Designing a nanobody against an EF-hand domain-containing protein

A glutamate sits at the very end of one helix, just where the chain turns into a loop, on a surface that mixes acidic and hydrophobic side chains. That surface belongs to the target, an EF-hand domain-containing protein, and the binder is a nanobody of 122 residues. Every structure and outcome here is a computed prediction, plausible but unmeasured.

Target sequence: MIKGRLKNGFDIILQDEAVDDFEVFEALCDLEGDDADMKQILFIYRRLLGKEQYEALKAYLTEKDGRISLTEMMEILEEILGMSNETKNS

Starting nanobody: QVQLVESGGGLVQAGASLRLSCAASGSSFGYLGSVIGWYRQAPGKQRELVAAIRGDLGFTNYADSVKGRFTISRDRAKNMVYLQMNSLKPEDTAVYYCNFRKKLGLLSENSWGQGTQVTVSS

Predicted starting complex, target first:
Amino acid sequence: MIKGRLKNGFDIILQDEAVDDFEVFEALCDLEGDDADMKQILFIYRRLLGKEQYEALKAYLTEKDGRISLTEMMEILEEILGMSNETKNS
Amino acid sequence: QVQLVESGGGLVQAGASLRLSCAASGSSFGYLGSVIGWYRQAPGKQRELVAAIRGDLGFTNYADSVKGRFTISRDRAKNMVYLQMNSLKPEDTAVYYCNFRKKLGLLSENSWGQGTQVTVSS
């Protein structure tokens, strides 16, 4: 498992199975194609974090900011994906 | 909004190298679901794709005319995208533009830089 802290202070845990998930990879590929669909963002979030962490993240943002920014959720997902990627410096 | 600023163009002799840089910023900038590319336009010609990199996944593709000579790369931490241009030819003379594209409904974006001139003398 990978443990990390987001820039906003929220702690997350990524299970080994979640970071090694072919369906997450397929969803990422589709986001950059003609079939891009915002539901794929939700699928990726829920698959990587699991339901409990995903809901806890949203509650954290609501308490901290009074709302949940779509732009911030995209930035956070990029941060999470960066934690799972071991080959980024090549 | 996404802002793109190109730099690194200039006048060089055939066979030389140049490295172009694209600095990206703005509240709508992000790697997930994006494609970042270099395009070029010579006088009297249509703008053409030179190289692209998939923003999050990092897969690259190139126009046939530049394969083996040009390399697109990025520095995610600095929000920079680069085009290393080796073995330059006079036919590479053009204005080079950085492009950021994302097709994600409410987050959709298609942004261009102002361009940087590359001139290759024979």

Residues are numbered sequentially along each chain, not by an antibody scheme. Each round alters the running best, initially the starting nanobody, which the prediction cannot place reliably on the target.

Round 1. What does phenylalanine in place of Gly30 do to the nanobody's CDR1, where the glycine has no established contacts? Result: the change is predicted to impair binding. The variant has no dependable position on the target either, so the comparison is uncertain and contacts cannot explain it.

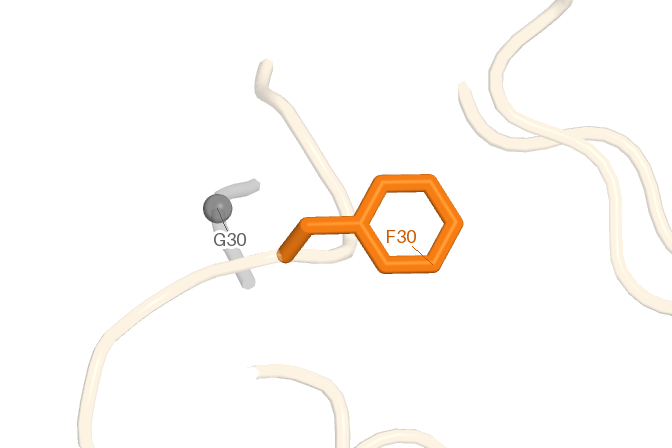
Phenylalanine in place of Gly30, the old binder overlaid on the new pose, with no target residue in range; close-ups show old side chains in gray, new ones in orange and target residues in blue. In every panel, a dashed line is a polar contact in that particular model; the description keeps to bonds found in a majority of the models.

Round 2. Neither Leu32 nor Gly33 of the nanobody's CDR1 has a known partner. What follows from lysine in place of Leu32 and serine in place of Gly33? Result: together they are predicted to impair binding. The pose remains unsettled, and neither change can be singled out.

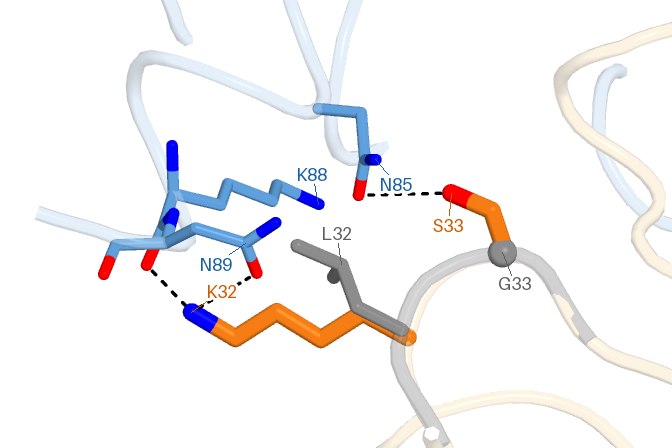
Lysine in place of Leu32 and serine in place of Gly33, the old binder overlaid on the new pose, with target Asn85, Lys88 and Asn89.

Round 3. How does CDR1 fare with threonine in place of Tyr31 and proline in place of Val35, both without defined contacts? Result: the pair is predicted to impair binding. Proline can disrupt a strand, but with no trustworthy pose that explanation is only a guess.

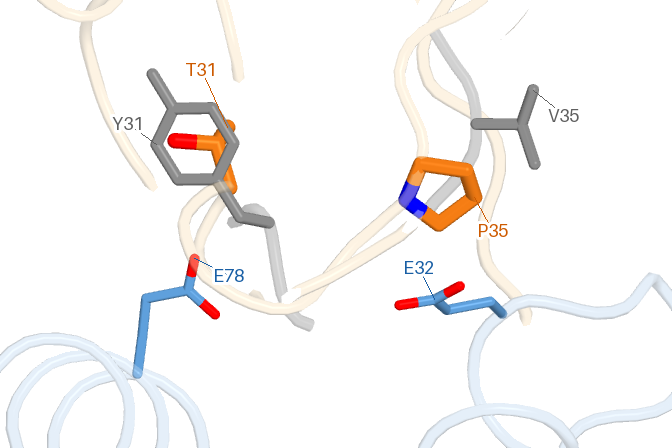
Threonine in place of Tyr31 and proline in place of Val35, with target Glu32 and Glu78.

Round 4. Ser34 of CDR1 also has no assigned partner. What is the effect of aspartate in place of Ser34? Result: the prediction is impaired binding, again without a credible pose. An added negative charge may be unwelcome near this acidic target, though no contact shows it.

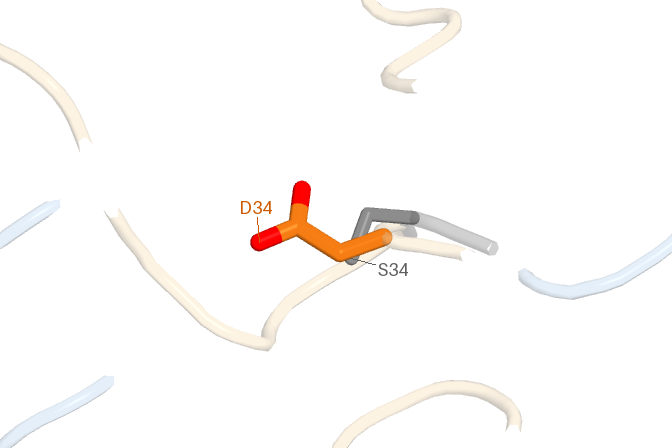
Aspartate in place of Ser34, with no target residue near enough to draw.

Round 5. What about leucine in place of Asp56 in CDR2 and valine in place of Leu104 in CDR3, where neither old residue has a settled contact? Result: these changes are predicted to improve binding, and both enter the running best. A defined pose appears. The nanobody's Leu56 lies against target Glu78 and Leu81, and its backbone hydrogen-bonds to target Glu32. Its Val104 rests on target Met38, Leu70 and Met74. Removing a negative charge near two glutamates and fitting a compact side chain to a hydrophobic patch could both help, but their shares cannot be separated.

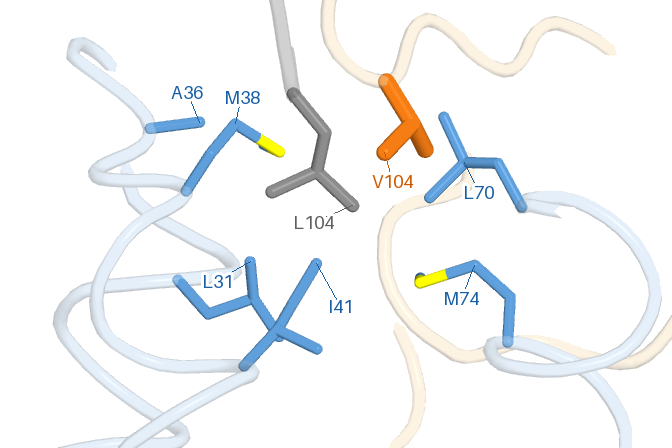
Valine in place of Leu104, with target Leu31, Ala36, Met38, Ile41, Leu70 and Met74.

Round 6. The nanobody's Leu56 meets target Glu32, Glu78 and Leu81, while Leu107 in CDR3 covers target Leu70 and Thr71. What comes of serine in place of Leu56 and glycine in place of Leu107? Result: the combination is predicted to impair binding. The pose becomes unreliable again, probably because hydrophobic surface is lost, though either change could be responsible.

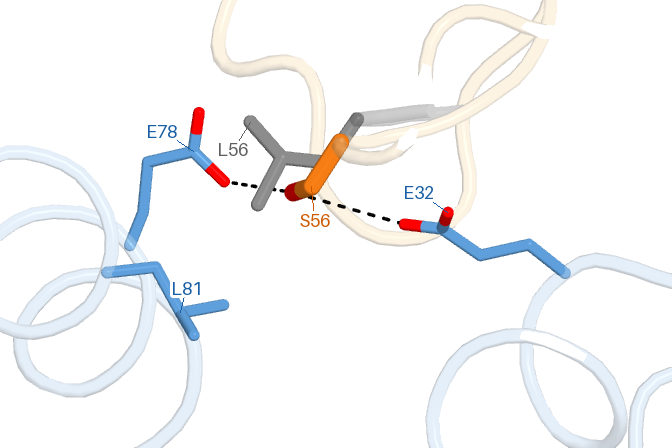
Serine in place of Leu56, with target Glu32, Glu78 and Leu81.

Round 7. Arg54 in CDR2 only grazes target Glu32, Gly33 and Asp34. Does lysine in place of Arg54 make a difference? Result: lysine is predicted to improve binding and is carried forward. It hydrogen-bonds to the backbone of target Gly33 and forms a salt bridge with target Asp34. Both side chains are positive, so the gain presumably comes from how lysine's smaller tip fits this loop.

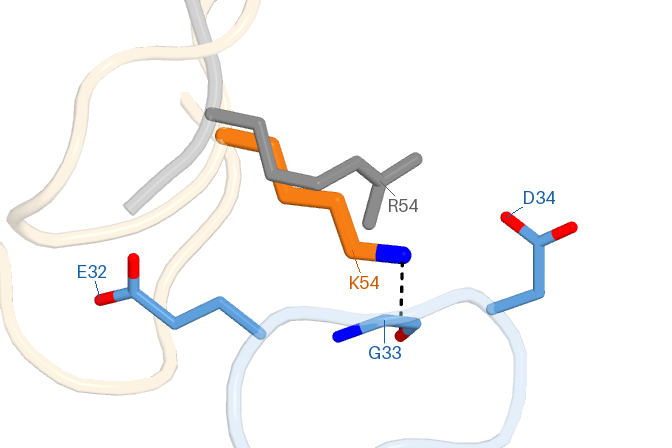
Lysine in place of Arg54, with target Glu32, Gly33 and Asp34.

Round 8. What happens with isoleucine in place of Gly33, a CDR1 residue that just brushes target Glu32? Result: the change is predicted to improve binding and joins the running best. Ile33 nestles against target Leu31, Met38 and Met74, with a backbone hydrogen bond to target Glu32. It seems to fill hydrophobic space that glycine leaves empty, outweighing the packing lost between the nanobody's Leu32, Leu56 and Val104 and target Leu31, Glu78 and Met38, respectively.

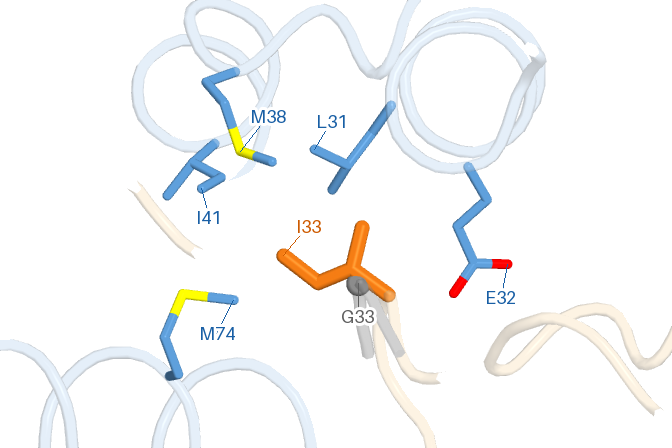
Isoleucine in place of Gly33, with target Leu31, Glu32, Met38, Ile41 and Met74.

Round 9. Ser28 in CDR1 skims target Thr71 and Glu75, and the nanobody's Leu107 sits on target Leu70 and Thr71. How do glycine in place of Ser28 and proline in place of Leu107 compare? Result: jointly they are predicted to impair binding. Gly28 hardly reaches target Glu75, and Pro107 keeps only target Leu70. The nanobody's Lys103 gains hydrogen bonds to the backbone of target Glu32 and Gly33, but Lys54 loses both its bonds and Val104 leaves target Leu70. Proline may reshape CDR3, although this pairing cannot establish that.

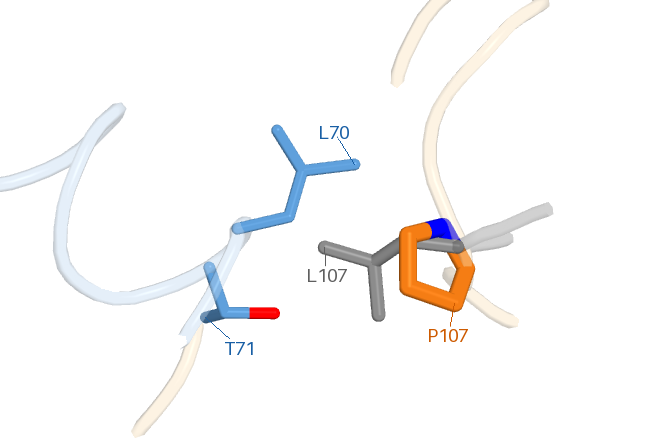
Proline in place of Leu107, with target Leu70 and Thr71.

Round 10. In the running best, the nanobody's Gly30 makes glancing contact with target Glu78. What does phenylalanine in place of Gly30 do in this setting? Result: predicted binding is essentially unchanged, and glycine stays. The ring settles on target Met74 and Glu75, while the nanobody's Ile33 loses target Met38, so gain and loss may cancel.

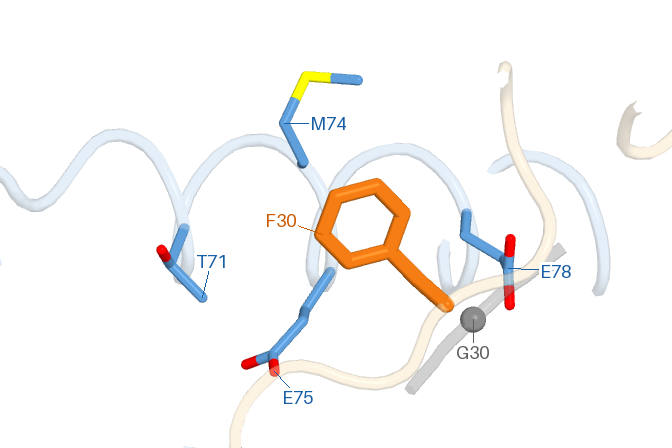
Phenylalanine in place of Gly30, with target Thr71, Met74, Glu75 and Glu78.

Round 11. Leu57 in CDR2 leans on target Leu28 and Cys29, its backbone hydrogen-bonded to target Glu32. What is expected of glutamate in place of Leu57? Result: it is predicted to impair binding. Glu57 retains only a faint contact with target Glu32, and the nanobody's Lys54 loses its backbone partner, despite some extra packing by Leu32 and Leu56. A negative charge probably suits neither the hydrophobic patch nor the target glutamate beside it.

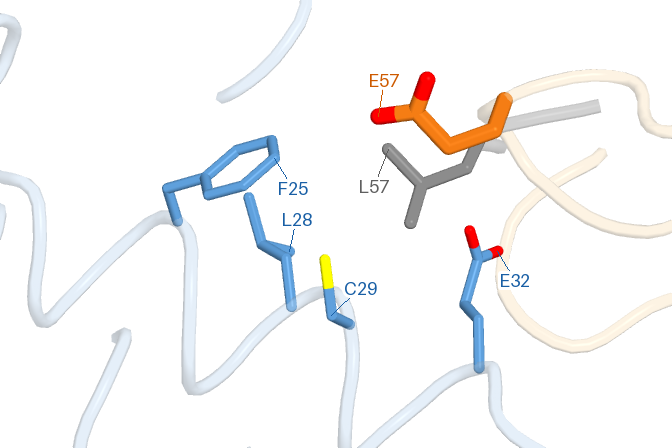
Glutamate in place of Leu57, with target Phe25, Leu28, Cys29 and Glu32.

Round 12. How does isoleucine in place of Thr60 fare, at a CDR2 position with no persistent target contact? Result: predicted binding stays about level, and threonine is retained. Isoleucine finds no lasting partner either, suggesting that the position lies outside the interface.

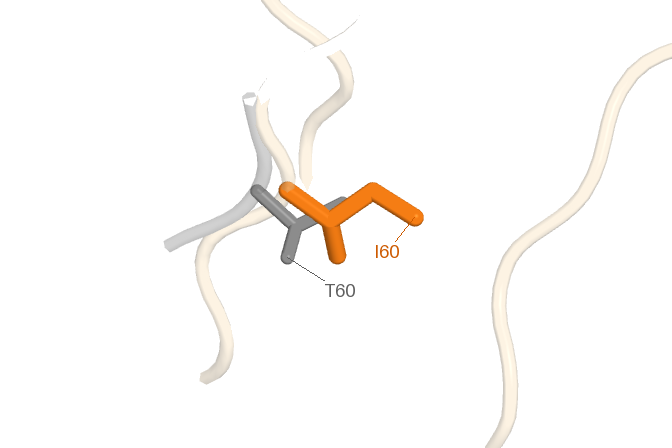
Isoleucine in place of Thr60, with no target residue within drawing range.

Round 13. The nanobody's Ser28 lightly touches target Thr71 and Glu75, as its Gly30 does target Glu78. What follows from glycine in place of Ser28 together with phenylalanine in place of Gly30? Result: the pair is predicted to improve binding, and both changes are kept. The Gly28 backbone hydrogen-bonds to target Glu75, and Phe30 lies on target Met74. Elsewhere, the nanobody's Leu32 trades packing on target Glu78 for target Leu31, Leu57 adds packing on target Glu32, and Lys54 loses its salt bridge. Since Phe30 alone is neutral in round 10, glycine appears to matter, perhaps by letting the loop bend to accommodate the ring.

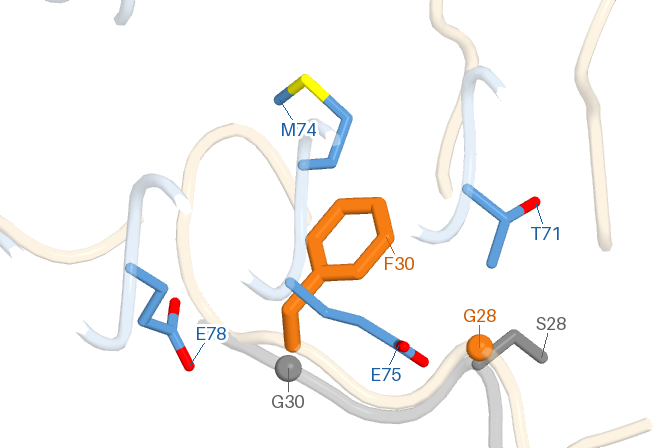
Glycine in place of Ser28 and phenylalanine in place of Gly30, with target Thr71, Met74, Glu75 and Glu78.

Round 14. In CDR3, Leu107 covers target Leu70 and Thr71, while Ser108 has no regular partner. What do histidine in place of Leu107 and glutamate in place of Ser108 do? Result: they are predicted to impair binding. His107 scarcely meets those two target residues, and Glu108 finds no partner, although the nanobody's Leu32 gains packing on target Glu32. Lost hydrophobic contact, added negative charge or both could account for the outcome.

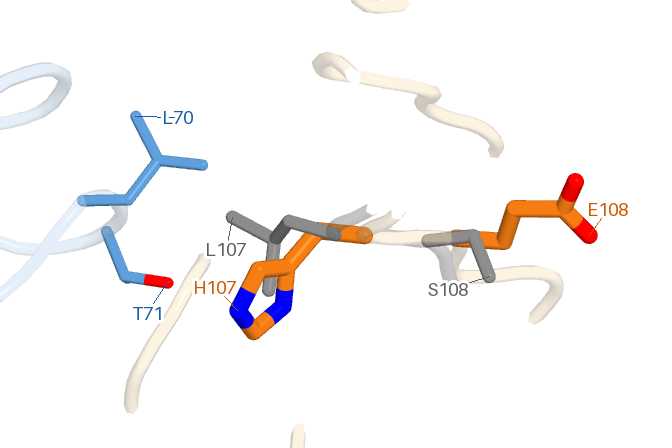
Histidine in place of Leu107 and glutamate in place of Ser108, with target Leu70 and Thr71.

Round 15. Phe29 in CDR1 has only marginal contact with target Glu75. What is the effect of leucine in place of Phe29? Result: the change is predicted to impair binding severely. No reliable pose survives, which so small a contact does not explain. The ring may support the shape of CDR1 from within.

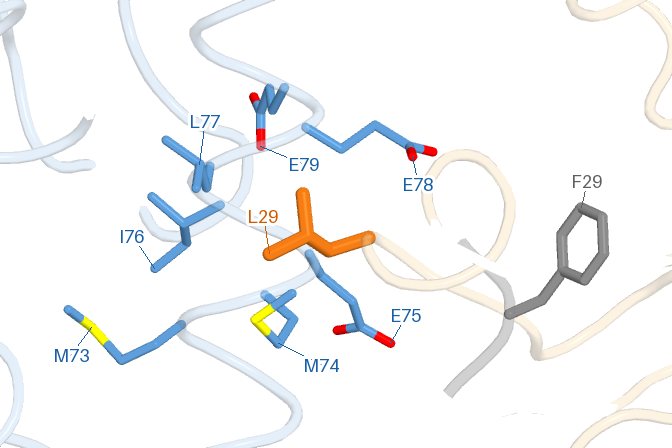
Leucine in place of Phe29, the variant overlaid on the earlier pose, with target Met73 through Glu79.

Round 16. What about histidine in place of Leu107, which lies on target Leu70 and Thr71, with threonine in place of Glu109, a CDR3 residue lacking steady contacts? Result: this pairing is predicted to impair binding. His107 hydrogen-bonds to target Thr71 but gives up leucine's packing, and Thr109 stays unengaged. The nanobody's Phe30 and Leu32 gain packing on target Glu75 and Glu32, respectively. Every design replacing Leu107 so far fares worse, suggesting a preference for leucine, though each also carries a second change.

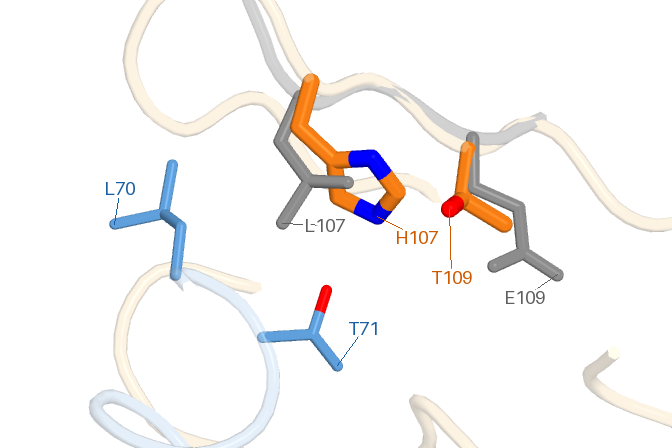
Histidine in place of Leu107 and threonine in place of Glu109, with target Leu70 and Thr71.

Round 17. The nanobody's Tyr31 both packs against target Glu78 and binds it through a backbone hydrogen bond. Its Leu57 contacts target Leu28, Cys29 and Glu32, hydrogen-bonding to the last. How do lysine in place of Tyr31 and tyrosine in place of Leu57 fare? Result: a large impairment of binding is predicted. Lys31 preserves the contacts with target Glu78 and adds a salt bridge, and the nanobody's Leu32 gains packing on target Glu32. Tyr57, however, keeps only target Leu28. The lost contacts point to a poor fit for the bulkier tyrosine, but lysine is not tested separately.

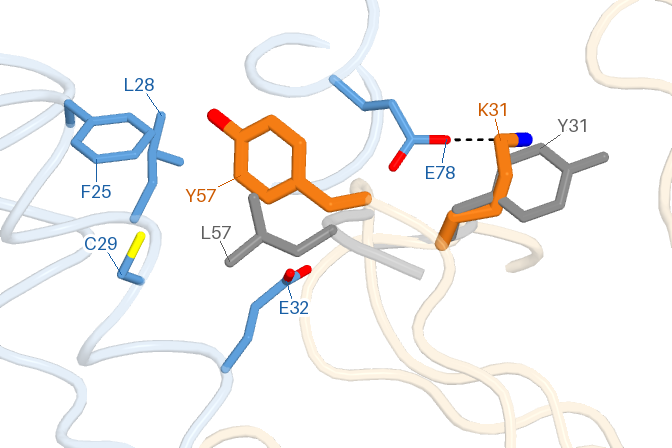
Lysine in place of Tyr31 and tyrosine in place of Leu57, with target Phe25, Leu28, Cys29, Glu32 and Glu78.

Round 18. The backbone of the nanobody's Gly28 hydrogen-bonds to target Glu75. What happens with tyrosine in place of Gly28? Result: tyrosine is predicted to impair binding. It rests on target Thr71, but the hydrogen bond disappears. The nanobody's Phe30 and Leu32 gain packing on target Glu75 and Glu78, respectively, while Leu57 loses its packing on target Glu32. As serine also lacks the bond, the loop may need glycine's flexibility to make it.

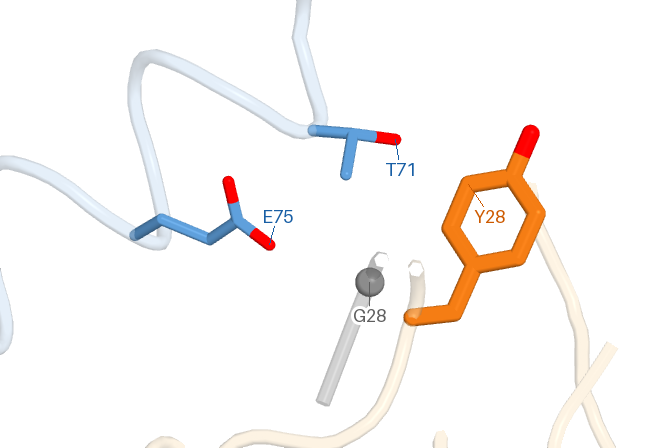
Tyrosine in place of Gly28, with target Thr71 and Glu75.

Round 19. What does serine in place of Phe30 do, where the nanobody's ring lies on target Met74? Result: the change is predicted to impair binding. Ser30 merely brushes target Glu78. The nanobody's Lys54 recovers its salt bridge and Leu32 shifts from target Leu31 back to target Glu78, while Leu57 stops packing on target Glu32. With Gly28 present, the ring appears to contribute something that a small polar side chain cannot.

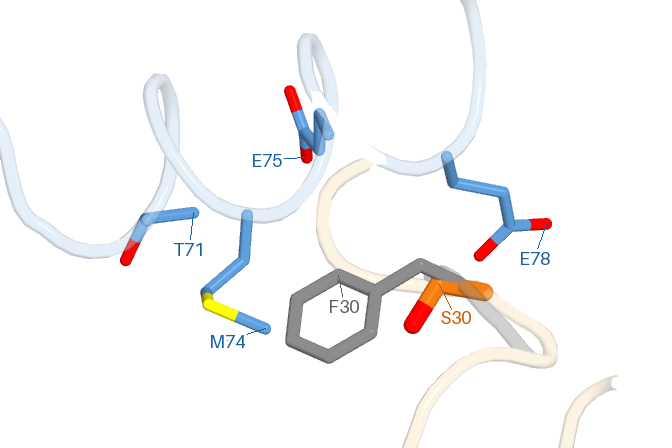
Serine in place of Phe30, with target Thr71, Met74, Glu75 and Glu78.

The best design overall comes from round 13 and differs from the start by Gly28, Phe30, Ile33, Lys54, Leu56 and Val104. It is predicted to bind far better than the starting nanobody, with a confidently modelled interface.

Final nanobody: QVQLVESGGGLVQAGASLRLSCAASGSGFFYLISVIGWYRQAPGKQRELVAAIKGLLGFTNYADSVKGRFTISRDRAKNMVYLQMNSLKPEDTAVYYCNFRKKVGLLSENSWGQGTQVTVSS

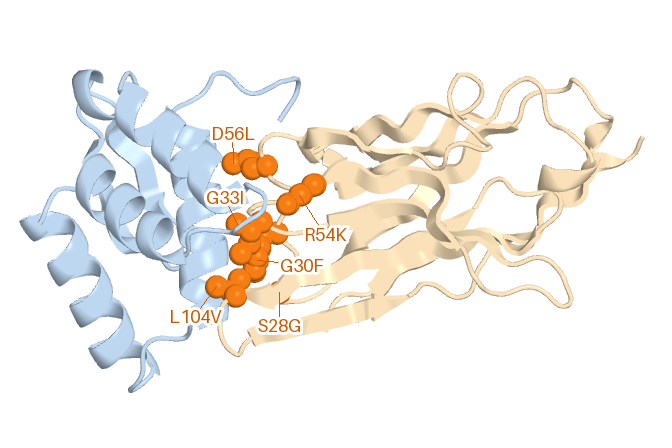
The whole final complex, with the target pale blue, the binder pale orange and side chains that differ from the start as orange spheres.

The predictions favor a binder that covers the target's hydrophobic helix faces and offers backbone hydrogen bonds to the surrounding glutamates. Target Met74 is central, met by the nanobody's Phe30, Leu32, Ile33 and Val104. Aliphatic side chains cover most of the rest: Ile33 on target Leu31 and Met38, Leu32 on target Leu31, Leu77 and Leu81, Leu56 on target Leu81, Leu57 on target Leu28 and Cys29, and Val104 and Leu107 on target Leu70.

Target Glu32, the glutamate at the helix end, takes hydrogen bonds from the nanobody's backbone at 33, 56 and 57. Its own backbone takes one from Lys54, where lysine is preferred to arginine even though the salt bridge does not persist. Target Glu78 bonds to the nanobody's backbone at 31 and 32, and target Glu75 to that at 28, where glycine is favored alongside Phe30.

In the nanobody, the predictions argue against an acidic residue at 57, a bulky one at 28, serine at 30 and leucine in place of Phe29, however little that ring touches. Less certainly, because the evidence comes from paired changes, they discourage aspartate or serine at 56, tyrosine at 57 and any of the tested replacements for Leu107.